# Antibody Fv design against a Caldilineaceae BON domain protein

This site on a BON domain-containing protein from Caldilineaceae asks a binder to handle greasy and positively charged side chains close together. They are spread over an N-terminal loop, parts of the helices and the turn where one helix ends, so there is exposed polar backbone to deal with too. All structures and binding changes here are a computational model's predictions, not observations.

Target: MNILPRKANYADAKIEAVAQQALATDPMIADPATFTISSRKGVIHIEGTVHRDEEQQRIETVVIAALQHMGLKYDRVANDLRVIHLAGTP

Starting Fv: VH: DVKLVESGGGLVKLGGSLKLSCAASGFFFELQNMSWVRQTPEKRLELVAVIDADGDNKYYPDTVKGRFTISRDNAQNTLYLQMSSLKSEDTALYYCARDLGNDGGRFDYWGQGTTLTVSS VL: DVVMTQTPLSLPVSLGDQASISCRSSQSLVDSDGDNYLHWYLQKPGQSPKLLIYKGDQKLSGVPDRFSGSGSGTDFTLKISRVEAEDLGVYFCSQGQKESVTFGGGTKLEIK

Co-folded model of the target and the binder:
Amino acid sequence: MNILPRKANYADAKIEAVAQQALATDPMIADPATFTISSRKGVIHIEGTVHRDEEQQRIETVVIAALQHMGLKYDRVANDLRVIHLAGTP
Amino acid sequence: DVKLVESGGGLVKLGGSLKLSCAASGFFFELQNMSWVRQTPEKRLELVAVIDADGDNKYYPDTVKGRFTISRDNAQNTLYLQMSSLKSEDTALYYCARDLGNDGGRFDYWGQGTTLTVSS
Amino acid sequence: DVVMTQTPLSLPVSLGDQASISCRSSQSLVDSDGDNYLHWYLQKPGQSPKLLIYKGDQKLSGVPDRFSGSGSGTDFTLKISRVEAEDLGVYFCSQGQKESVTFGGGTKLEIK
């Protein structure tokens, strides 16, 4: 039994804002306009494309770390990013 | 950055009263459970009080129930502990801690603490 | 209340040694979701406690890879694969699954 009653409420708008800000300021994220972040009932959907393999993993890690830092709870991350390499890109 | 700063500690006589404050910044204070945890002179850690984000629900162990009141002001990002009927065993370093909700006392950030000394 | 028992009380090591710290609870810490509500903290000299590991084995961001947590139910272990000077201090376990949050008595990791 937990010490206090627990509500399963998620601050989806704050989750989205924090995630978007963290990604916009991350030096390893080249173009945040190629993907979207949304949250519904704490499920964080990351959809679209990135151009480097390391960005796919990085985006999820950055989002989770930012949410933990701000103390925002979430249910899970649904990472549906695809990597599409541009000519001359690793 | 997450920051928690406790204040209001001091020397108080047996049976006296004192109110502690904790100023919070760097996170959405109004969304977090918050706790007071104390460290005795013997260095033991003891939960003192828990309050949920809305301030609607509070928990106290039997050792302080009826004597201590936890409260919060979400507009000011401040946590409080009102202590009364103080006993010598209440002498401790009092920490404010961010409580990550449903994880049962997962305190990921702690302040530096403020000292309460209860003397005769 | 759930009693948390830590062993050893003091653990003298040389730098580079592996360290192993035990925490036992008087009741199972597994909740209905299968999670173990056991957390590990380090208090370095002159500092407040810092969370290292939550739910038995989950490391916080920024905690070095040399730390690991294991165990389930009533028996939990914190291991440090290669002790560094910055790892010295007092380690506490805690539980929060039952009616109250309770802490172990601490294990002091110190140089021989």

Numbering is sequential along each chain and follows no antibody scheme. Binder residues are marked VH or VL, and unmarked residues belong to the target. Each mutant is made from the parent, the best design so far, and compared with it.

Mutant 1. VH Y59->I + VH R98->D changes a CDR-H2 tyrosine that rests against I3 and a CDR-H3 arginine that hydrogen-bonds to the backbone of Q68 and H69. Swapping in the pair leaves a far weaker predicted binder. The mutant cannot be placed reliably on the target. Aspartate cannot donate hydrogen bonds as arginine does, a plausible cause, though the tyrosine change may contribute.

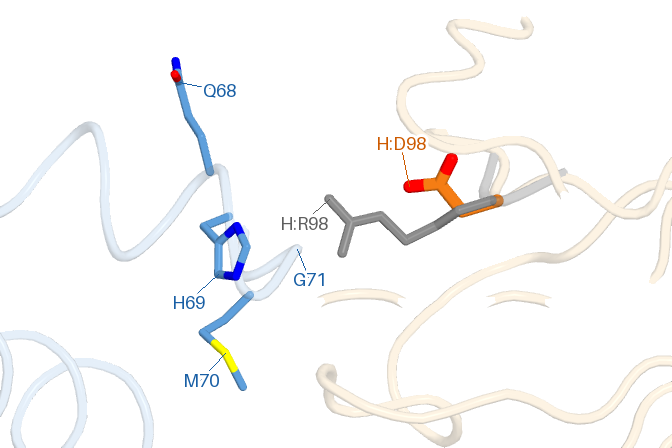
VH R98->D, laid onto the parent's pose near target Q68, H69, M70 and G71, with the old side chain gray, the new one orange and target residues blue. The close-ups each come from a single predicted structure, whose polar contacts are dashed; the text goes by what most predictions agree on, which may be fewer bonds.

Mutant 2. VH R98->Y + VL Y54->S replaces the same arginine, along with a framework tyrosine that grazes Q68. Introducing these changes lowers predicted affinity. Again the pose is uncertain, so new contacts cannot be read. Loss of the arginine is a feature shared with mutant 1, but neither mutant isolates it.

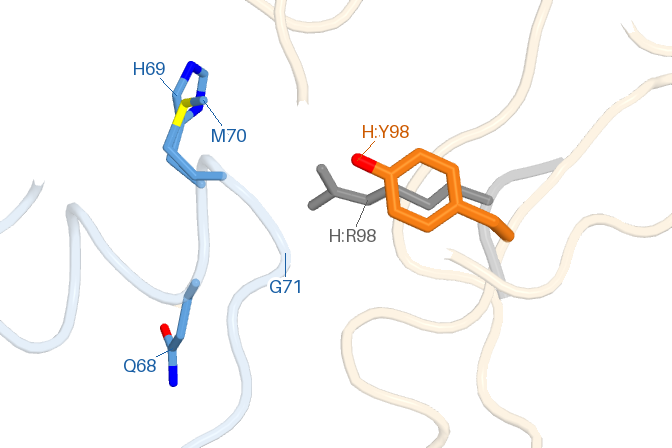
VH R98->Y, laid onto the parent's pose near target Q68, H69, M70 and G71.

Mutant 3. VH N102->Q lengthens a CDR-H3 amide that lies against R6. The model finds essentially no effect on binding. The glutamine keeps that contact, reaches K7 and hydrogen-bonds to its backbone. The cost of ordering a longer side chain may offset the gain, and the parent stays.

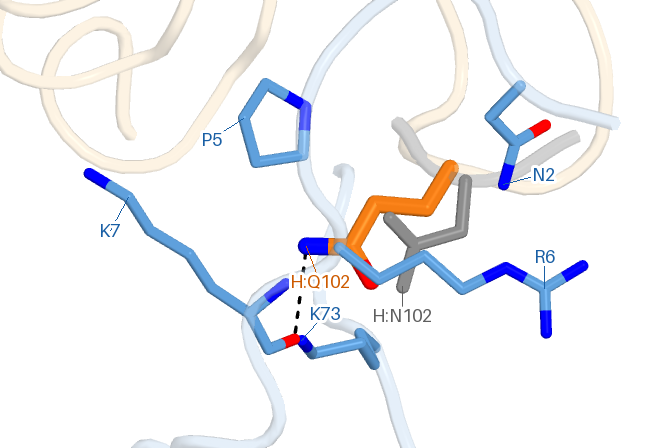
VH N102->Q with target N2, P5, R6, K7 and K73.

Mutant 4. VH N57->E puts a charge on a CDR-H2 residue that sits against P5. Predicted binding parallels the parent's, and the change is not kept. The glutamate still meets P5 but forms no salt bridge. The pose shifts, bringing VH V50 and VH D52 against P5 and VH Y59 against L4, with no net benefit.

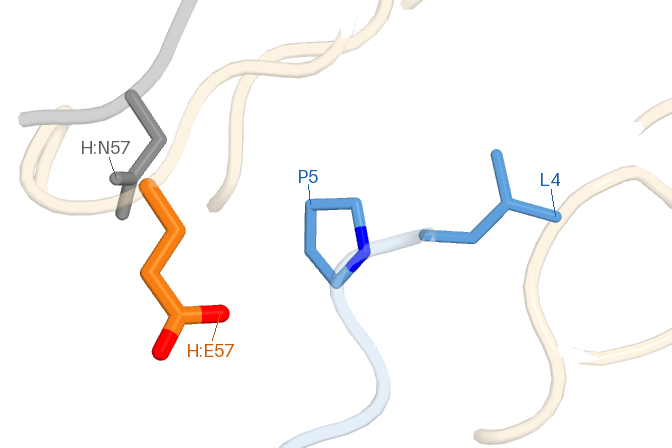
VH N57->E with target L4 and P5.

Mutant 5. VL G96->D adds a side chain at a CDR-L3 position with no steady target contact. The result is probably a better binder, according to the model, and becomes the parent. The aspartate makes no steady contact either, so contacts do not explain the gain. Attraction to the basic site or a stiffer loop are possibilities.

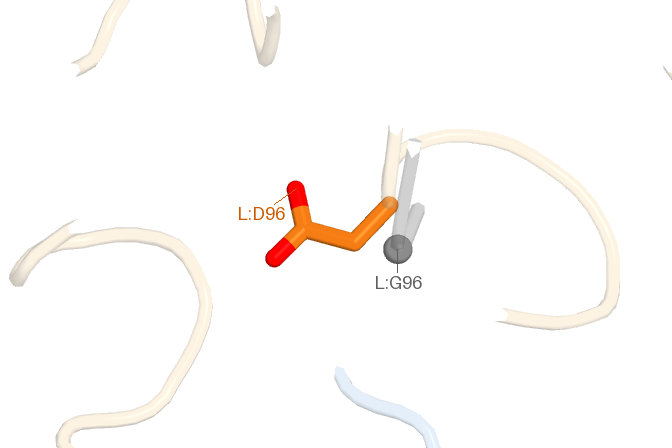
VL G96->D, with no target residue close enough to draw.

Mutant 6. VL D35->N removes a charge from a CDR-L1 residue that has no lasting contact with the target. The predicted binding outlook is neutral, and the parent stays. The asparagine makes no lasting contact either, which suggests that charge matters little here.

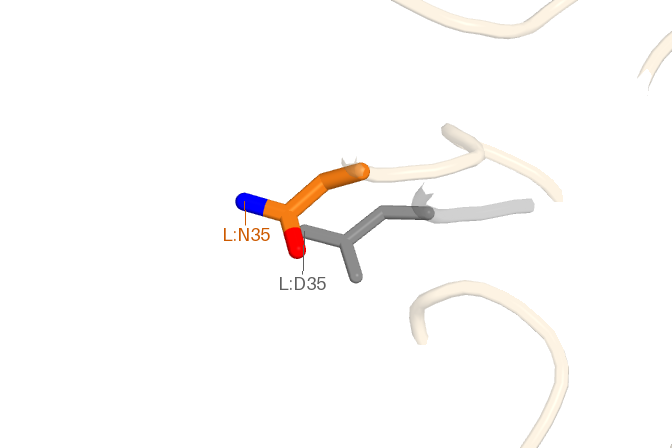
VL D35->N, with no target residue close enough to draw.

Mutant 7. VH G101->T places a branched side chain in CDR-H3, where the glycine makes no steady contact. The swap leaves an equally good predicted binder and is not kept. The threonine only brushes K73. VH L100 gains contact with Q68 while VH L31 loses K14, perhaps an even trade.

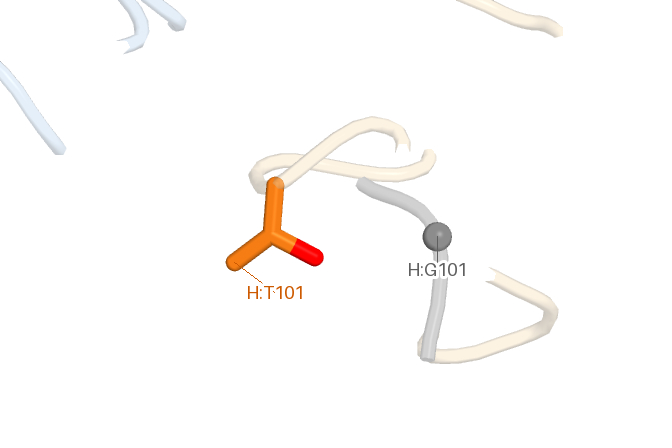
VH G101->T, with the old binder laid onto the new pose and no target residue close enough to draw.

Mutant 8. VH Q32->N + VH D108->A shortens a CDR-H1 glutamine and a CDR-H3 aspartate, which in this parent only graze G71 and Q68 respectively. Introducing the pair raises predicted affinity, and both changes carry forward. The asparagine sits against G71 and hydrogen-bonds to its backbone, while the alanine has no steady contact. VH V2 meets H69, VH F28 gains a backbone-to-backbone hydrogen bond with M70, and VH N33 bonds to the L4 backbone, though VH L31 loses K14. A closer fit around the helix end may be the reason, but neither change can be credited alone.

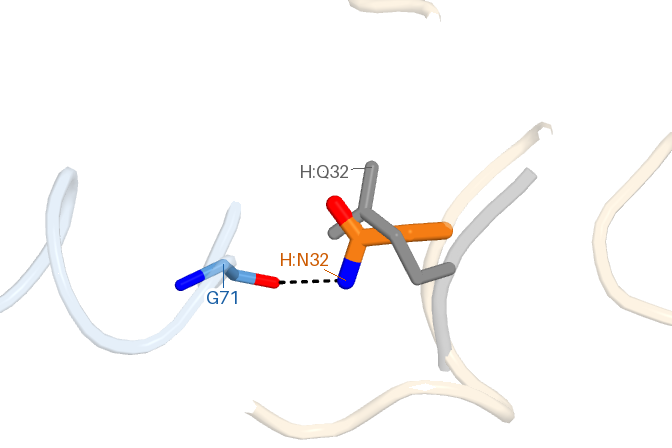
VH Q32->N with target G71.

Mutant 9. VH R106->Y replaces a CDR-H3 arginine that hydrogen-bonds to the I3 backbone. The predicted effect is favorable, and this becomes the parent. The tyrosine has no steady target contact. Elsewhere, VH D52 gains a salt bridge with K7, VH L31 a backbone hydrogen bond to K73, and VH N57 contact with P5. VH N33 and VH Y59 lose L4, and VH N102 loses N2. The benefit seems indirect, perhaps from removing a positive charge near the target's basic loop.

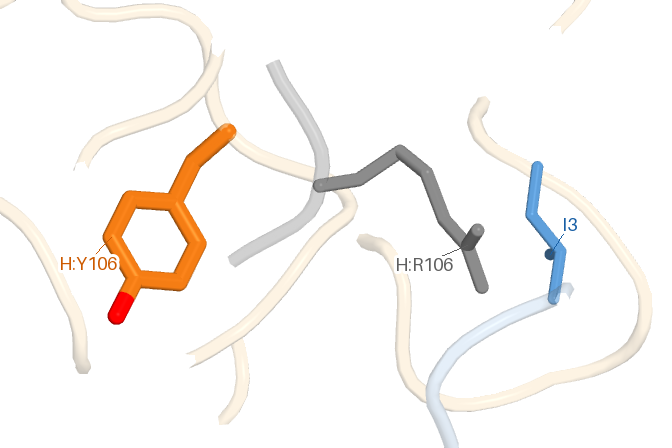
VH R106->Y with target I3.

Mutant 10. VH R98->G, made alone, removes the side chain that bonds to the Q68 and H69 backbone. Predicted binding falls far below the parent's. The glycine makes no steady contact, VH L31 loses its bond to K73, and VH N102 loses contact with Y74. VH Y109 gains bonds to the Q68 and G71 backbone without rescuing the design. Arginine probably caps the free carbonyls at the helix end, a role that would also fit the results with aspartate and tyrosine.

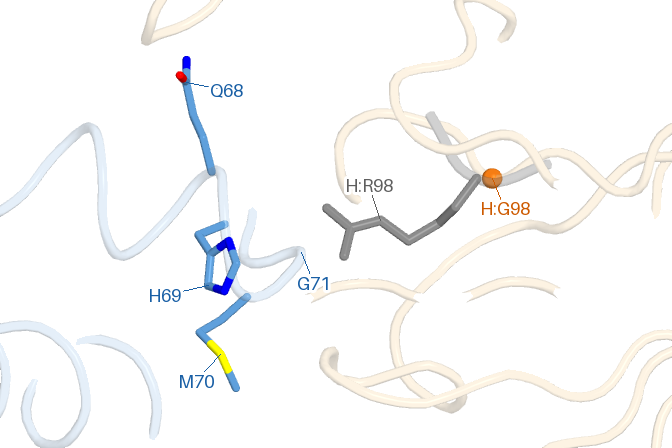
VH R98->G with target Q68, H69, M70 and G71.

Mutant 11. VH N57->F + VL Q97->I makes two amides hydrophobic: the first lies against P5, and the second, in CDR-L3, hydrogen-bonds to the M1 backbone. The model rates this as probably neutral, so the parent stays. The phenylalanine touches P5 and K7, the isoleucine has no steady contact, and VH N102 loses Y74. Either both positions are tolerant or a gain and a loss cancel.

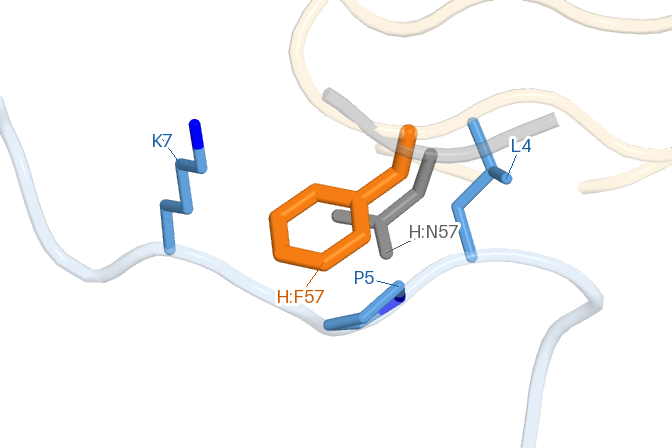
VH N57->F with target L4, P5 and K7.

Mutant 12. VH F27->H + VL D96->E changes a CDR-H1 ring that leans on M70 and an aspartate that now grazes M1 and N2. The predicted outlook is strongly negative. The glutamate forms a salt bridge with R6, but the histidine hardly meets M70 and the pose shifts. VH F28 loses its packing and backbone bond with M70, and VH V2 loses H69, while VH R98 and VH Y109 gain bonds to the G71 and Q68 backbone respectively. Disrupted packing around the methionine is a likely cause, though either change could drive the shift.

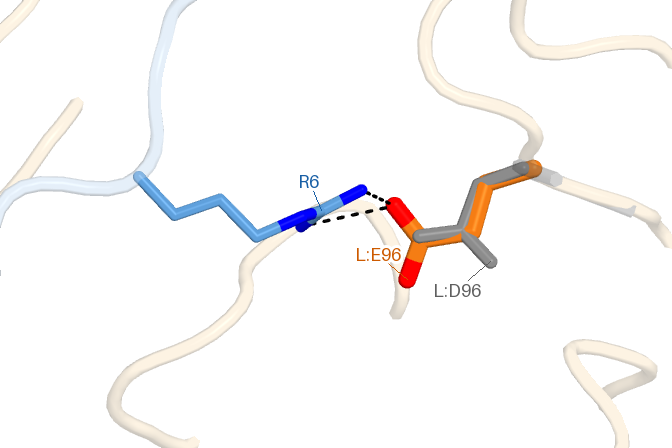
VL D96->E with target R6, the old binder laid onto the new pose.

Mutant 13. VH N32->R + VH A53->D replaces the asparagine bonded to the G71 backbone and a CDR-H2 alanine with no steady contact. The swap gives a stronger predicted binder, and both changes are kept. The arginine preserves the G71 contacts, and the aspartate forms a salt bridge with K7 and a hydrogen bond to N9. VH D103 also pairs with K73. The VH D56 bridge to K7 is lost, as are the bonds from VH L31 to K73 and VH N102 to Y74. Better charge pairing may explain the gain, although the two changes are not tested separately.

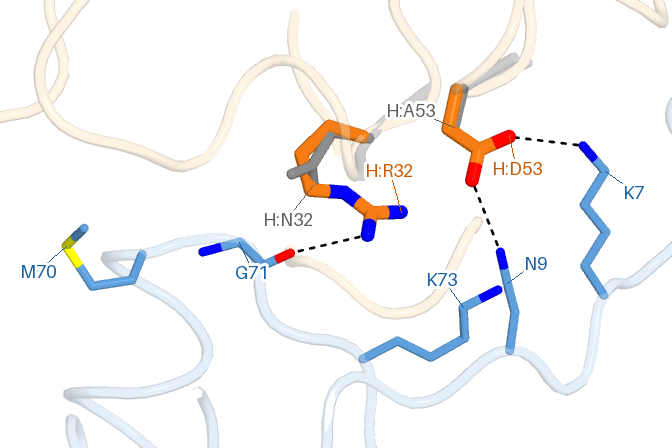
VH N32->R + VH A53->D with target K7, N9, M70, G71 and K73.

Mutant 14. VH D103->Q + VL Y54->L neutralizes the CDR-H3 aspartate paired with K73 and replaces the tyrosine at the edge of Q68. Introducing them lowers predicted affinity. The glutamine still lies against K73 but has no salt bridge, and the leucine makes no steady contact. The lost charge pair is a reasonable suspect, but both mutants that replace VL Y54 fare worse, so it may matter too.

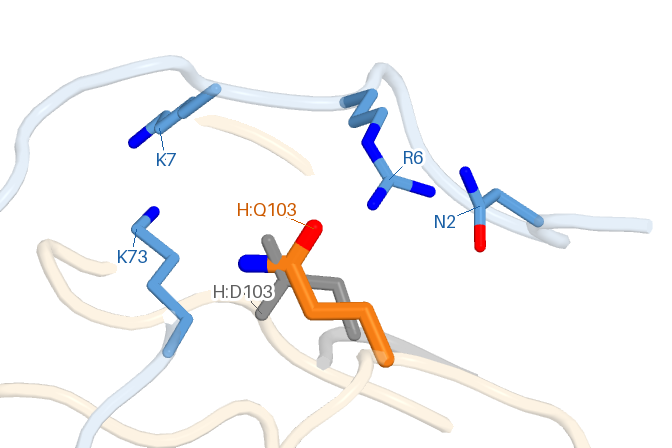
VH D103->Q with target N2, R6, K7 and K73.

Mutant 15. VH F28->L + VH D52->K changes a CDR-H1 ring that contacts K14, M70 and L72 and a CDR-H2 aspartate bridged to K7. The predicted effect is strongly unfavorable. The leucine keeps M70, including the backbone bond, and L72, but loses K14. The lysine only skims L4, P5 and K7. VH D54 loses its bridge to K7, VH D53 its bond to N9, and VH D103 its packing against K73. Repulsion between the lysines probably unsettles the acidic loop, and the smaller hydrophobic side chain may add to the loss.

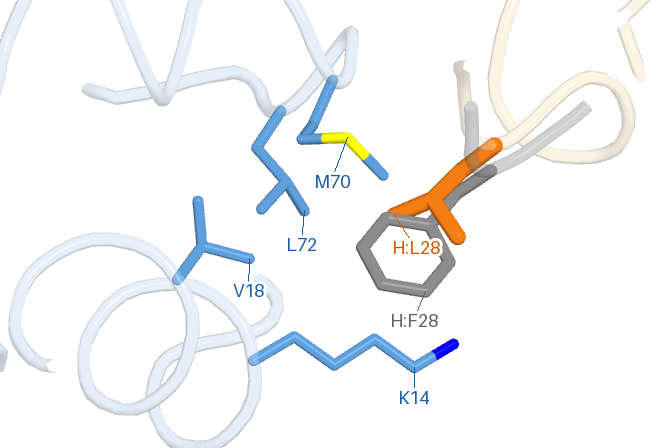
VH F28->L with target K14, V18, M70 and L72.

The best design is mutant 13, which carries VH Q32->R + VH A53->D + VH R106->Y + VH D108->A + VL G96->D relative to the start. It is predicted to bind far better than the starting Fv, with a confidently modelled interface.

Final Fv: VH: DVKLVESGGGLVKLGGSLKLSCAASGFFFELRNMSWVRQTPEKRLELVAVIDDDGDNKYYPDTVKGRFTISRDNAQNTLYLQMSSLKSEDTALYYCARDLGNDGGYFAYWGQGTTLTVSS VL: DVVMTQTPLSLPVSLGDQASISCRSSQSLVDSDGDNYLHWYLQKPGQSPKLLIYKGDQKLSGVPDRFSGSGSGTDFTLKISRVEAEDLGVYFCSQDQKESVTFGGGTKLEIK

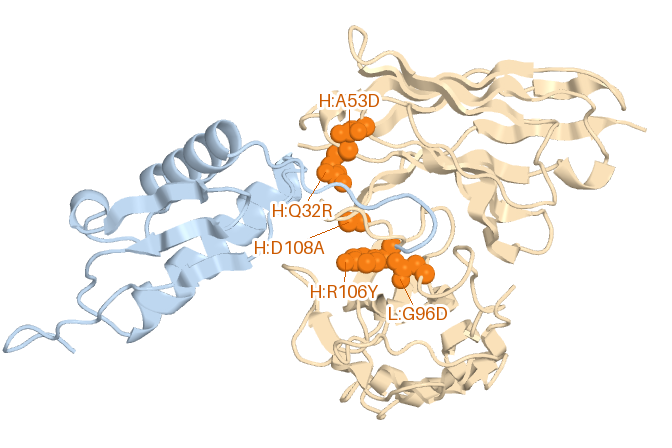
The whole final complex, with the target pale blue, the binder pale orange and side chains that differ from the start as orange spheres.

Against this target, the predictions favor hydrogen-bond donors at the helix end. The clearest case is arginine at VH 98, facing the Q68 and H69 backbone, while asparagine or arginine at VH 32 can bond to G71. They also favor phenylalanines at VH 27 and VH 28 over the M70 and L72 patch, aspartates at VH 52, VH 53 and VH 54 around K7, and aspartate at VH 103 against K73, although this evidence comes from paired changes and modelled contacts. VH V50 and VH Y59 cover L4 and I3, and VH 57 appears tolerant. Aspartate at VL 96 and tyrosine at VH 106 help without steady contacts. The predictions argue against replacing VH R98 and, less cleanly, against shrinking or polarizing the CDR-H1 rings, facing K7 with a positive charge, or giving up the pairing with K73.